The target is a DUF465 domain-containing protein from Pseudomonas: MVAEHNLHKDFPDKVQKFEELRQNNPEFAKLIEQYDALDQEILEIEGMVENSGDEELNRCRRERVVIKDKIARELQGS

The starting antibody Fv, with heavy (H:) and light (L:) chains each numbered sequentially: VH: QITLKESGPTLVKPTQTLTLTCTVSGFYVEYYYVNWIRQPPGKALEWLGVIDNKGNKDYNAAFMSRLTITKDNSKNQVVLTMNNMDPVDTATYYCARRPRRYPYTPFSYWGQGTLVTVSS VL: DIQMTQSPSSLSASVGDRVTITCKASQDIDDYLAWYQQKPGKAPKLLIYDASTLETGVPDRFSGSGYGTDFTFTISSLQPEDIATYFCQQYDDYPRTFGQGTKLEIK

Backbone model:
């Protein structure tokens, strides 16, 4: 999956824990699903020829950062 | 700024067909999915249905036999059509949008609603 | 369909009181539960989503908790402007379904 692949690049020393959490932690799996859906949404907005949704794009990008930070926290433990 | 506004007739006779139009701004209906929801006076909200970006329709089974939702991407509009109206269908009709395309999200943007009265 | 049962159907309280409303789902909906405020003649306003997360701009006297089937909505110190009907909504499955509402009045 595209979003999953990019997250592995962002956390290269945590790939094993990433896989463990995704399979065994439903809340972590929800975070990954949210990230992937949001990343796809951002790509579609960026691809629009007449983009009148700059505020929407900025909101989506901020939310992607927030979700990514939550994922990072879960990968660092506890 | 995201806005939604319902428009259409406010009085419909029994057996007639209701057509309501939701006009939106601040987003494109081809990328974000507008839902129709109604509220009979003094009663709970009822979700009617949604149309996605591929034209797939998901309707509440209680209404699906007489309900059609369509969209016009060029006008940024979503249209609700409900056949064979009955006085029990008297309600305020809302169009609403979820904040994200991710399905596990609530309705964060609502139109002001339009009261439709069904009486002879 | 997932049935959402709210309690109580109405309540009356004084300014400053703690108000609690409950919502029960007929099946496990994880935390896919929202709370709305609706004033007469107005569209619903989202207050809380994912059972406990405050929507932007919502005062922190509003809170929510729960997971699975049993959910609680609380106003920690009731204000005059909180007169409204409050209701829950599940978004775990289609059709999306709503509680019947709790009409809140001030004595």
């Amino acid at each position: 999956m595209v979003a999953e692949h990019n997250l592995h690049k962002d956390f290269p020393d945590k790939v094993q824990k990433f896989e463990e959490l995704r399979q065994n932690n439903p809340e972590f799996a929800k975070l990954i699903e949210q990230y992937d859906a949001l990343d796809q949404e951002i790509l579609e907005i960026e691809g629009m020829v007449e983009n009148s949704g700059d505020e929407e794009l900025n909101r989506c990008r901020r939310e992607r950062v927030v979700i990514k930070d939550k994922i990072a926290r879960e990968l660092q433990g506890s | 700024q995201i806005t939604l506004k319902e428009s259409g007739p406010t009085l419909v006779k029994p057996t007639q067909t209701l057509t309501l139009t939701c006009t939106v701004s601040g987003f494109y209906v081809e990328y974000y999915y507008v839902n129709w929801i109604r509220q009979p006076p003094g009663k709970a909200l009822e979700w009617l249905g949604v149309i996605d970006n591929k034209g797939n329709k998901d309707y509440n089974a209680a209404f699906m036999s007489r309900l059609t939702i369509t969209k016009d991407n060029s006008k940024n509009q979503v249209v609700l059509t409900m056949n064979n109206m009955d006085p029990v269908d008297t309600a305020t009709y809302y169009c609403a949008r979820r904040p994200r395309r991710y399905p596990y999200t609530p309705f964060s943007y609502w139109g002001q609603g339009t009261l439709v009265t069904v009486s002879s | 369909d997932i049935q959402m049962t709210q309690s109580p159907s109405s309540l009356s309280a004084s300014v400053g009181d703690r108000v609690t409303i409950t919502c029960k789902a007929s099946q496990d909906i994880d935390d896919y539960l929202a709370w709305y405020q609706q004033k007469p003649g107005k569209a619903p306003k989202l207050l809380i989503y994912d059972a406990s997360t405050l929507e932007t701009g919502v005062p922190d006297r509003f809170s929510g908790s729960g997971y699975g089937t049993d959910f609680t909505f609380t106003i920690s110190s009731l204000q005059p402007e909180d007169i409204a009907t409050y209701f829950c909504q599940q978004y775990d499955d289609y059709p999306r379904t709503f509680g019947q509402g709790t009409k809140l009045e001030i004595k």

All structures and changes in binding described here come from a model's predictions, not from laboratory measurements.

## Mutant 1

The starting design is the first template. Its H:Tyr32, in CDR-H1, lies against target Glu41 and Glu56 and hydrogen-bonds to both, while H:Tyr102, in CDR-H3, rests on target Glu33, Gln34 and Ala37. What does H:Tyr32Phe/H:Tyr102Asn do?

Prediction: The mutant is less likely to bind, by the model, and cannot be placed reliably. Losing the hydroxyl at H:32 or the ring at H:102 could be responsible. The template stays.

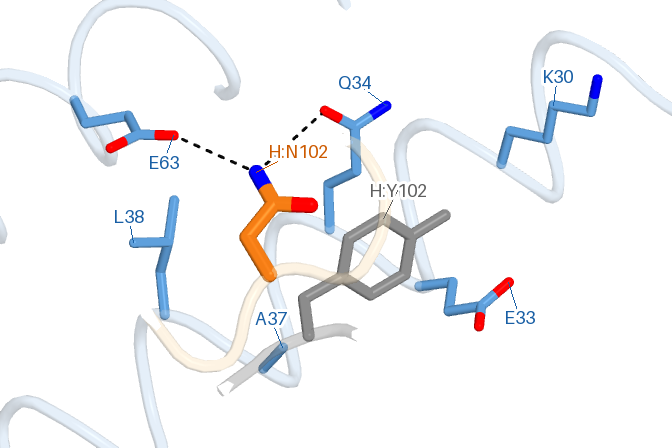
H:Tyr102Asn, with the old side chain gray, the new one orange, and target residues including Glu33, Gln34 and Ala37 blue. In every panel, a dashed line is a polar contact in that particular model; the text goes by what most predictions agree on, which may be fewer bonds.

## Mutant 2

H:Tyr31, in CDR-H1, touches target Met48. H:Arg101, in CDR-H3, forms a salt bridge with target Glu44 and a backbone hydrogen bond to Glu41. How does H:Tyr31Lys/H:Arg101Asp fare?

Prediction: The model finds binding less likely and settles on no clear pose. Aspartate probably repels the target's glutamates, though the lysine may also contribute.

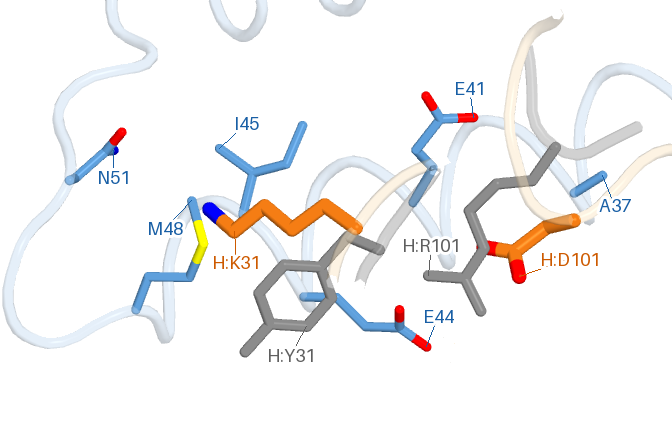
H:Tyr31Lys/H:Arg101Asp laid onto the template's pose, near target Glu41, Glu44 and Met48.

## Mutant 3

H:Tyr32His/H:Tyr102Arg replaces the tyrosine at target Glu41 and Glu56 and the one at Glu33, Gln34 and Ala37. What follows?

Prediction: Binding is less likely, by the model, and the pose is uncertain. Lost tyrosine contacts may outweigh any attraction between arginine and the acidic surface, but the edits cannot be judged separately.

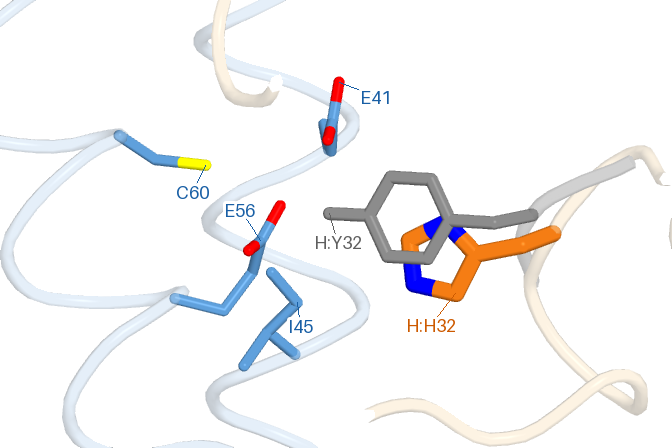
H:Tyr32His overlaid on the template's pose, with target Glu41, Ile45, Glu56 and Cys60.

## Mutant 4

In CDR-H3, H:Arg100 forms salt bridges with target Glu41, Glu56 and Glu63 but sits near the like-charged Arg59. H:Ser108 has no steady target contact. What is the effect of H:Arg100Phe/H:Ser108Leu?

Prediction: This mutant is more likely to bind, by the model, and becomes the template. H:Phe100 nestles against target Leu38, Arg59, Cys60 and Glu63, and H:Leu108 also meets Arg59. The pose shifts: framework H:Ile2 reaches target Glu56 and H:Tyr102 reaches Glu63 and Ile67, while H:Tyr28 leaves Met48 and H:Tyr32 leaves Glu56. Nonpolar packing seems to suit this helical patch better than a positive charge beside Arg59, although neither edit is tested alone.

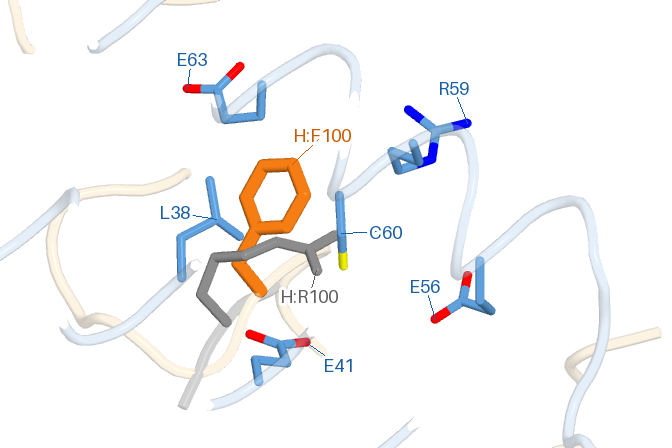
H:Arg100Phe among target Leu38, Arg59, Cys60 and Glu63.

## Mutant 5

H:Phe100 now contacts target Leu38, Arg59, Cys60 and Glu63, and H:Tyr104, in the same loop, leans on target Lys30. How does H:Phe100Arg/H:Tyr104Ser compare?

Prediction: The model makes it far less likely to bind and gives no dependable pose. Removing both rings probably strips away important packing, and arginine may again repel target Arg59. Neither edit is kept.

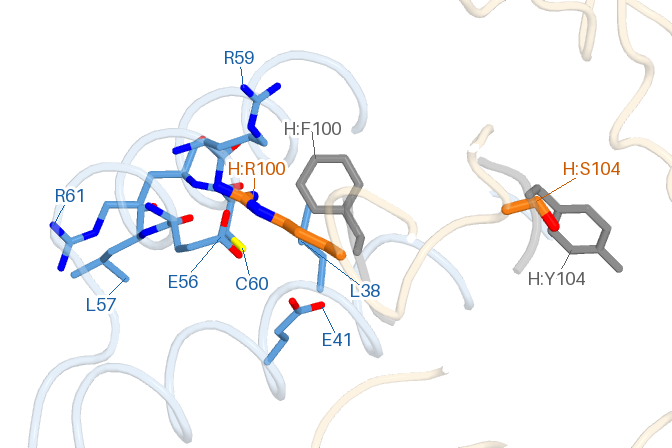
H:Phe100Arg/H:Tyr104Ser laid onto the template's pose, with target Leu38, Arg59 and Cys60.

## Mutant 6

H:Tyr32 and H:Arg101 both touch and hydrogen-bond to target Glu41, and the arginine also pairs with Glu44. What happens with H:Tyr32Phe/H:Arg101Ser?

Prediction: By the model, binding becomes less likely. H:Phe32 lies against target Glu41 and Ile45 without a hydrogen bond. H:Ser101 hydrogen-bonds to Glu41 through both backbone and side chain, but the Glu44 salt bridge is gone. The missing charge is a plausible cause, perhaps along with the tyrosine hydroxyl.

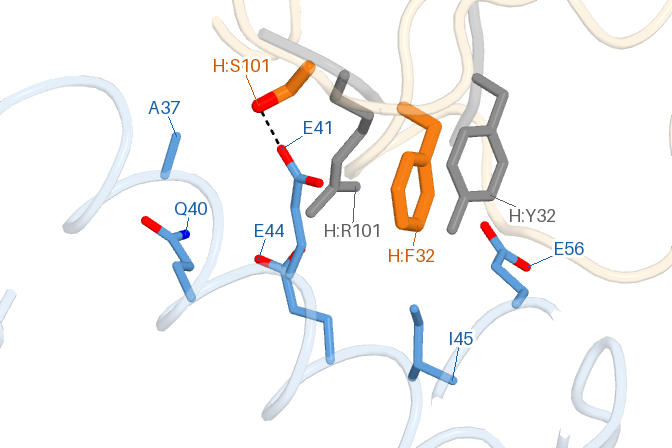
H:Tyr32Phe/H:Arg101Ser beside target Glu41, Glu44 and Ile45.

## Mutant 7

H:Tyr32Arg puts a positive charge in place of the ring that touches and hydrogen-bonds to target Glu41. Does it matter?

Prediction: The mutant is about as likely to bind as the template, by the model, so tyrosine stays. H:Arg32 forms salt bridges with target Glu41 and Glu56 and touches Ile45, while H:Tyr109 loses its hydrogen bond to Glu56. Gains and losses may cancel.

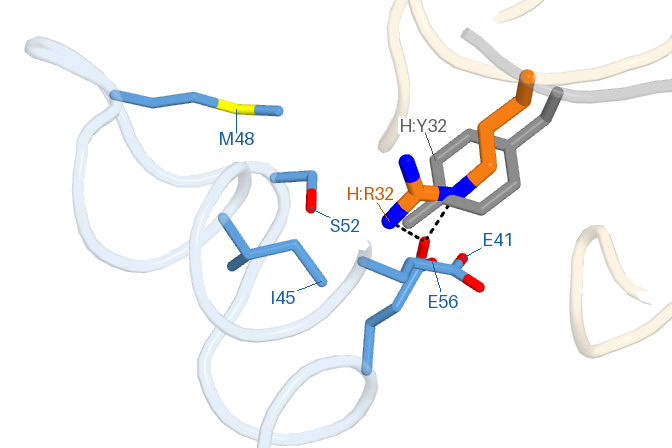
H:Tyr32Arg with target Glu41, Ile45 and Glu56.

## Mutant 8

H:Arg101 lies against target Glu41 and pairs with Glu44. What does H:Arg101Asp do on its own?

Prediction: Binding is far less likely, by the model, and no reliable pose emerges. The charge reversal probably turns attraction to these glutamates into repulsion.

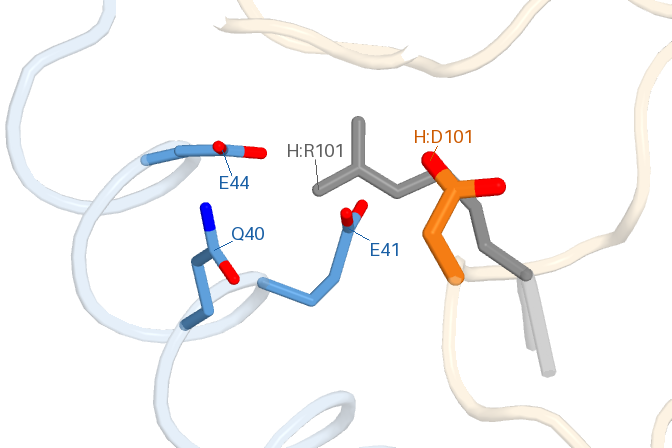
H:Arg101Asp near target Gln40, Glu41 and Glu44.

## Mutant 9

H:Tyr104 rests on target Lys30. How does a larger ring, H:Tyr104Trp, fare?

Prediction: The model rates it more likely to bind, and it becomes the template. H:Trp104 keeps target Lys30 and extends to Glu33 and Gln34, while H:Tyr102 gains Ala37 and gives up Ile67. The broader indole probably helps by covering the next turn of the target helix.

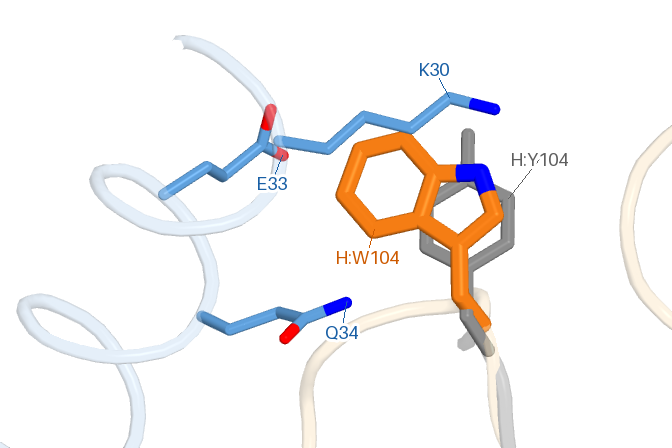
H:Tyr104Trp against target Lys30, Glu33 and Gln34.

## Mutant 10

H:Arg101 still has its salt bridge to target Glu44 and its backbone hydrogen bond to Glu41. What comes of a neutral replacement, H:Arg101Asn?

Prediction: This mutant is less likely to bind, by the model, and is set aside. H:Asn101 keeps the Glu41 contacts but loses the salt bridge, and L:Asp92 loses its own to target Lys30. Since the backbone bond survives, arginine's charge and reach appear to be what matter.

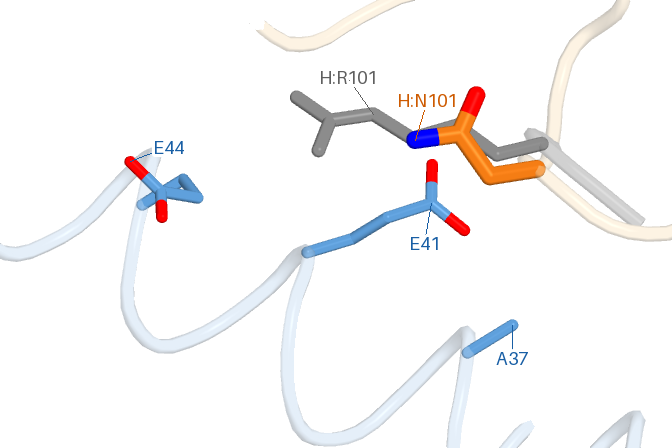
H:Arg101Asn with target Ala37, Glu41 and Glu44.

## Mutant 11

H:Pro99, in CDR-H3, only grazes target Glu41, Glu56 and Arg59, while H:Arg101 engages Glu41 and Glu44. What about H:Pro99Glu/H:Arg101Asn?

Prediction: The model judges binding far less likely and leaves the pose unresolved. The drop exceeds that for H:Arg101Asn alone, suggesting that H:Glu99 adds a cost, perhaps by facing acidic residues or by loosening the loop.

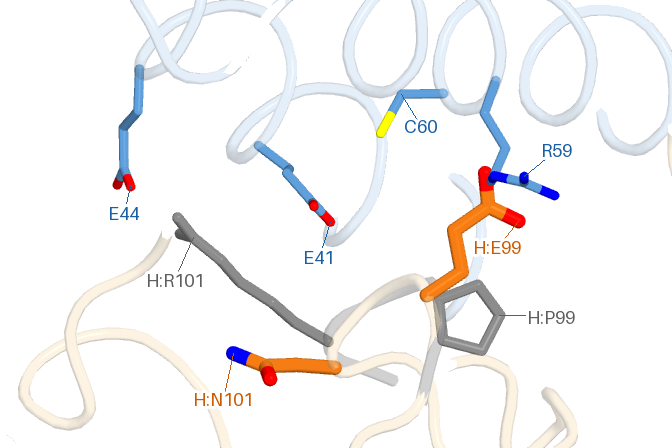
H:Pro99Glu/H:Arg101Asn overlaid on the template's pose, with target Glu41, Glu44, Arg59 and Cys60.

## Mutant 12

H:Pro103, also in CDR-H3, makes only glancing contact with target Glu33. What does H:Pro103Asp change?

Prediction: It leaves the antibody less likely to bind, by the model. H:Asp103 just brushes target Gln34, H:Trp104 loses Glu33 and Gln34, and L:Asp92 no longer pairs with Lys30. Proline may serve to hold the neighboring tryptophan in place.

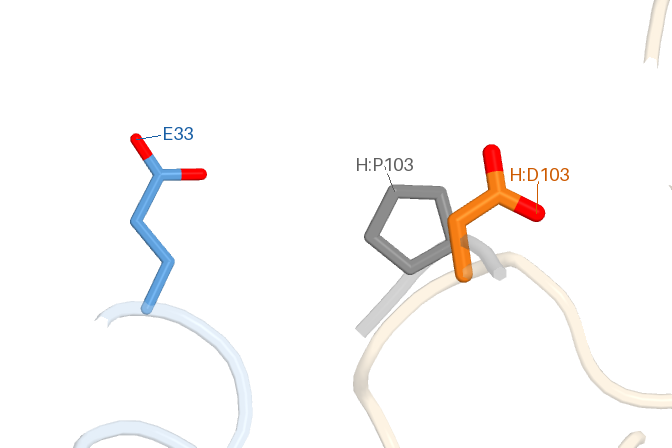
H:Pro103Asp beside target Glu33.

## Mutant 13

H:Pro99 skims target Glu41, Glu56 and Arg59, and H:Tyr102 now sits on Gln34, Ala37 and Leu38. How does H:Pro99Glu/H:Tyr102Leu compare with the template?

Prediction: It is far less likely to bind, according to the model, which cannot place it with confidence. Added negative charge, a looser loop and loss of the aromatic ring could each contribute.

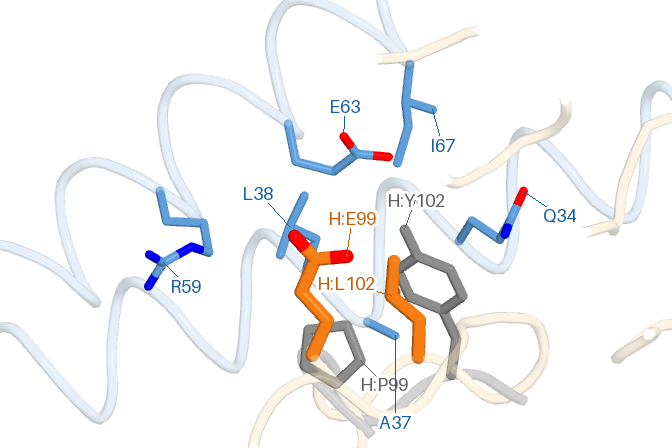
H:Pro99Glu/H:Tyr102Leu with target Gln34, Ala37, Leu38 and Arg59.

## Mutant 14

H:Tyr31 lightly touches target Glu44, the salt-bridge partner of H:Arg101. What results from H:Tyr31Asn/H:Arg101Asn?

Prediction: The model finds the mutant less likely to bind. H:Asn31 stays in faint contact with Glu44, and H:Asn101 retains only its backbone hydrogen bond to target Glu41. The outcome resembles H:Arg101Asn alone, so losing arginine probably explains it.

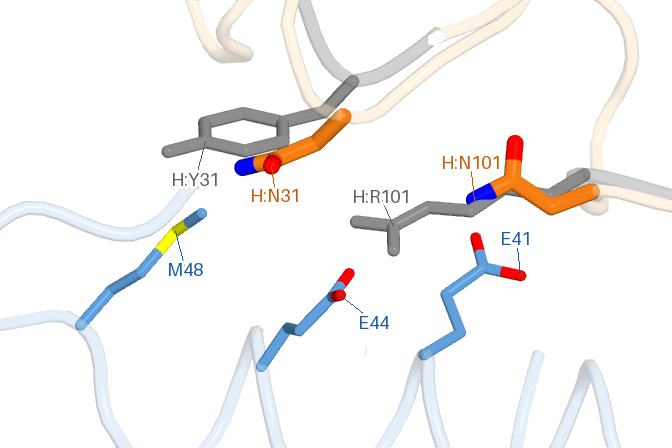
H:Tyr31Asn/H:Arg101Asn near target Glu41, Glu44 and Met48.

## Mutant 15

H:Arg101 contacts target Glu41 and Glu44, and H:Pro103 grazes Glu33. What does H:Arg101Asp/H:Pro103Gly do?

Prediction: By the model, binding is far less likely, with no trustworthy pose. Charge repulsion could be enough, since H:Arg101Asp alone also gives a large drop. Glycine's share is unknown.

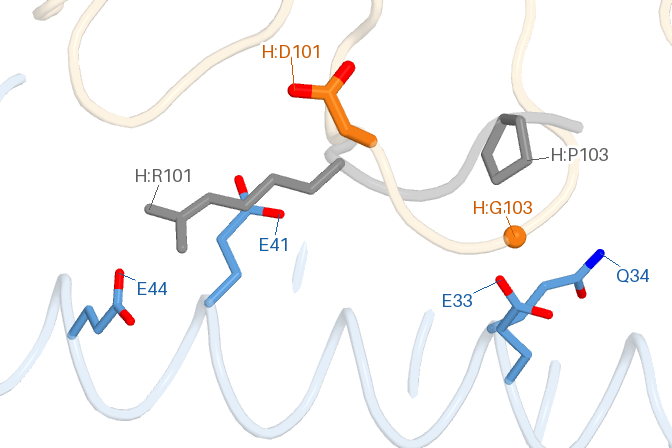
H:Arg101Asp/H:Pro103Gly laid onto the template's pose, with target Glu33, Gln34, Glu41 and Glu44.

## Mutant 16

H:Tyr31 brushes target Glu44, while H:Tyr32 touches and hydrogen-bonds to Glu41. How does H:Tyr31Asn/H:Tyr32Arg fare?

Prediction: The modelled likelihood of binding is essentially unchanged, and the template stays. H:Asn31 has no lasting target contact. H:Arg32 pairs with target Glu56 as H:Tyr109 loses its hold on that residue, so one interaction seems to replace another.

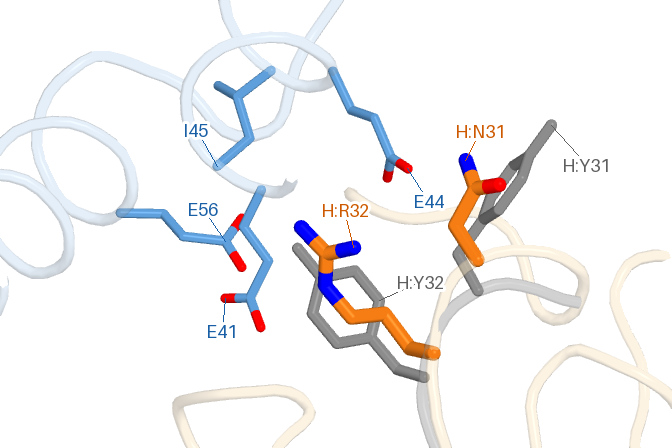
H:Tyr31Asn/H:Tyr32Arg with target Glu41, Glu44, Ile45 and Glu56.

## Mutant 17

H:Arg98 and H:Phe107 lie toward opposite ends of CDR-H3, and neither touches the target consistently. What is the effect of H:Arg98Asn/H:Phe107Leu?

Prediction: The mutant is far more likely to bind, by the model, and becomes the template. Neither new residue steadily touches the target, so contacts do not explain the gain. One or both edits may help the loop adopt a shape that fits the target.

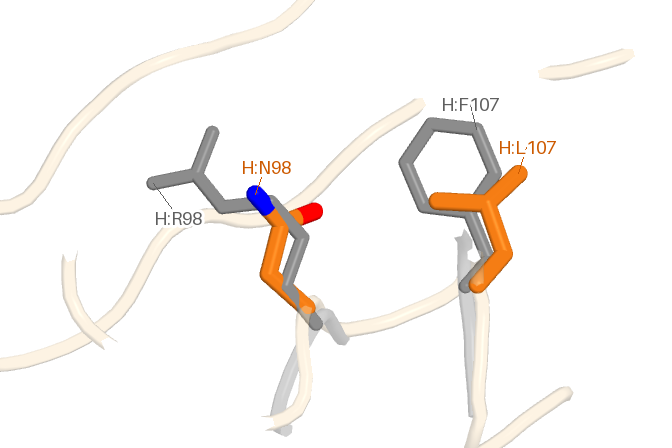
H:Arg98Asn/H:Phe107Leu, with no target residue close enough to be drawn.

## The resulting design

The best design carries H:Arg98Asn/H:Arg100Phe/H:Tyr104Trp/H:Phe107Leu/H:Ser108Leu. By the model, it is far more likely to bind than the starting design, and its interface is confidently predicted.

Its sequence: VH: QITLKESGPTLVKPTQTLTLTCTVSGFYVEYYYVNWIRQPPGKALEWLGVIDNKGNKDYNAAFMSRLTITKDNSKNQVVLTMNNMDPVDTATYYCARNPFRYPWTPLLYWGQGTLVTVSS VL: DIQMTQSPSSLSASVGDRVTITCKASQDIDDYLAWYQQKPGKAPKLLIYDASTLETGVPDRFSGSGYGTDFTFTISSLQPEDIATYFCQQYDDYPRTFGQGTKLEIK

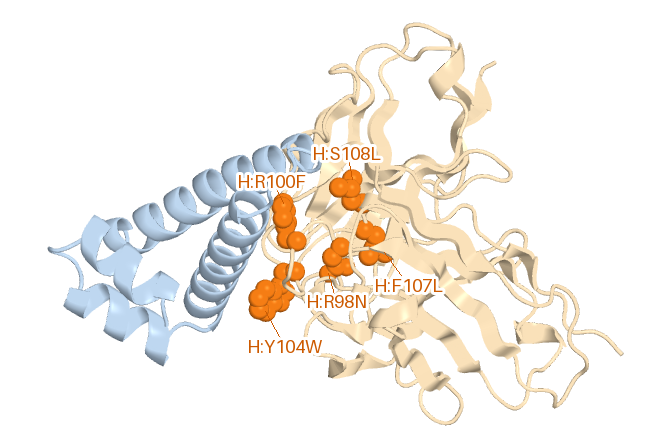
The whole final complex, with the target pale blue, the binder pale orange, and side chains that differ from the start as orange spheres.

## What this target wants

The predictions favor a CDR-H3 that lays aromatic side chains on the target's helices: H:Phe100 on Leu38, Arg59, Cys60 and Glu63, H:Tyr102 on Gln34, Ala37 and Leu38, and H:Trp104 on Lys30, Glu33 and Gln34. Nonpolar H:Leu108 adds contact with target Arg59. They also favor a long, positive side chain at H:101 to pair with target Glu44 and, away from direct contact, the combination of H:Asn98 and H:Leu107.

Around this core, tyrosine and arginine do about equally well at H:32, near target Glu41 and Glu56. H:Ile2, H:Arg97 and H:Tyr109 meet target Glu56. L:Asp31 and L:Asp50 pair with target Lys70, L:Glu55 with Arg59 and L:Asp92 with Lys30, while L:Tyr32 contacts Lys30 and Gln34. Apart from H:32, these supporting positions are untested.

The predictions argue against short neutral residues at H:101, and more strongly against aspartate there. They also disfavor acidic replacements for H:Pro103 and, judging from paired edits, H:Pro99. Every mutant that removes a ring from H:100, H:102 or H:104 fares worse, though each carries a second edit, so the safer choice is to keep those positions aromatic.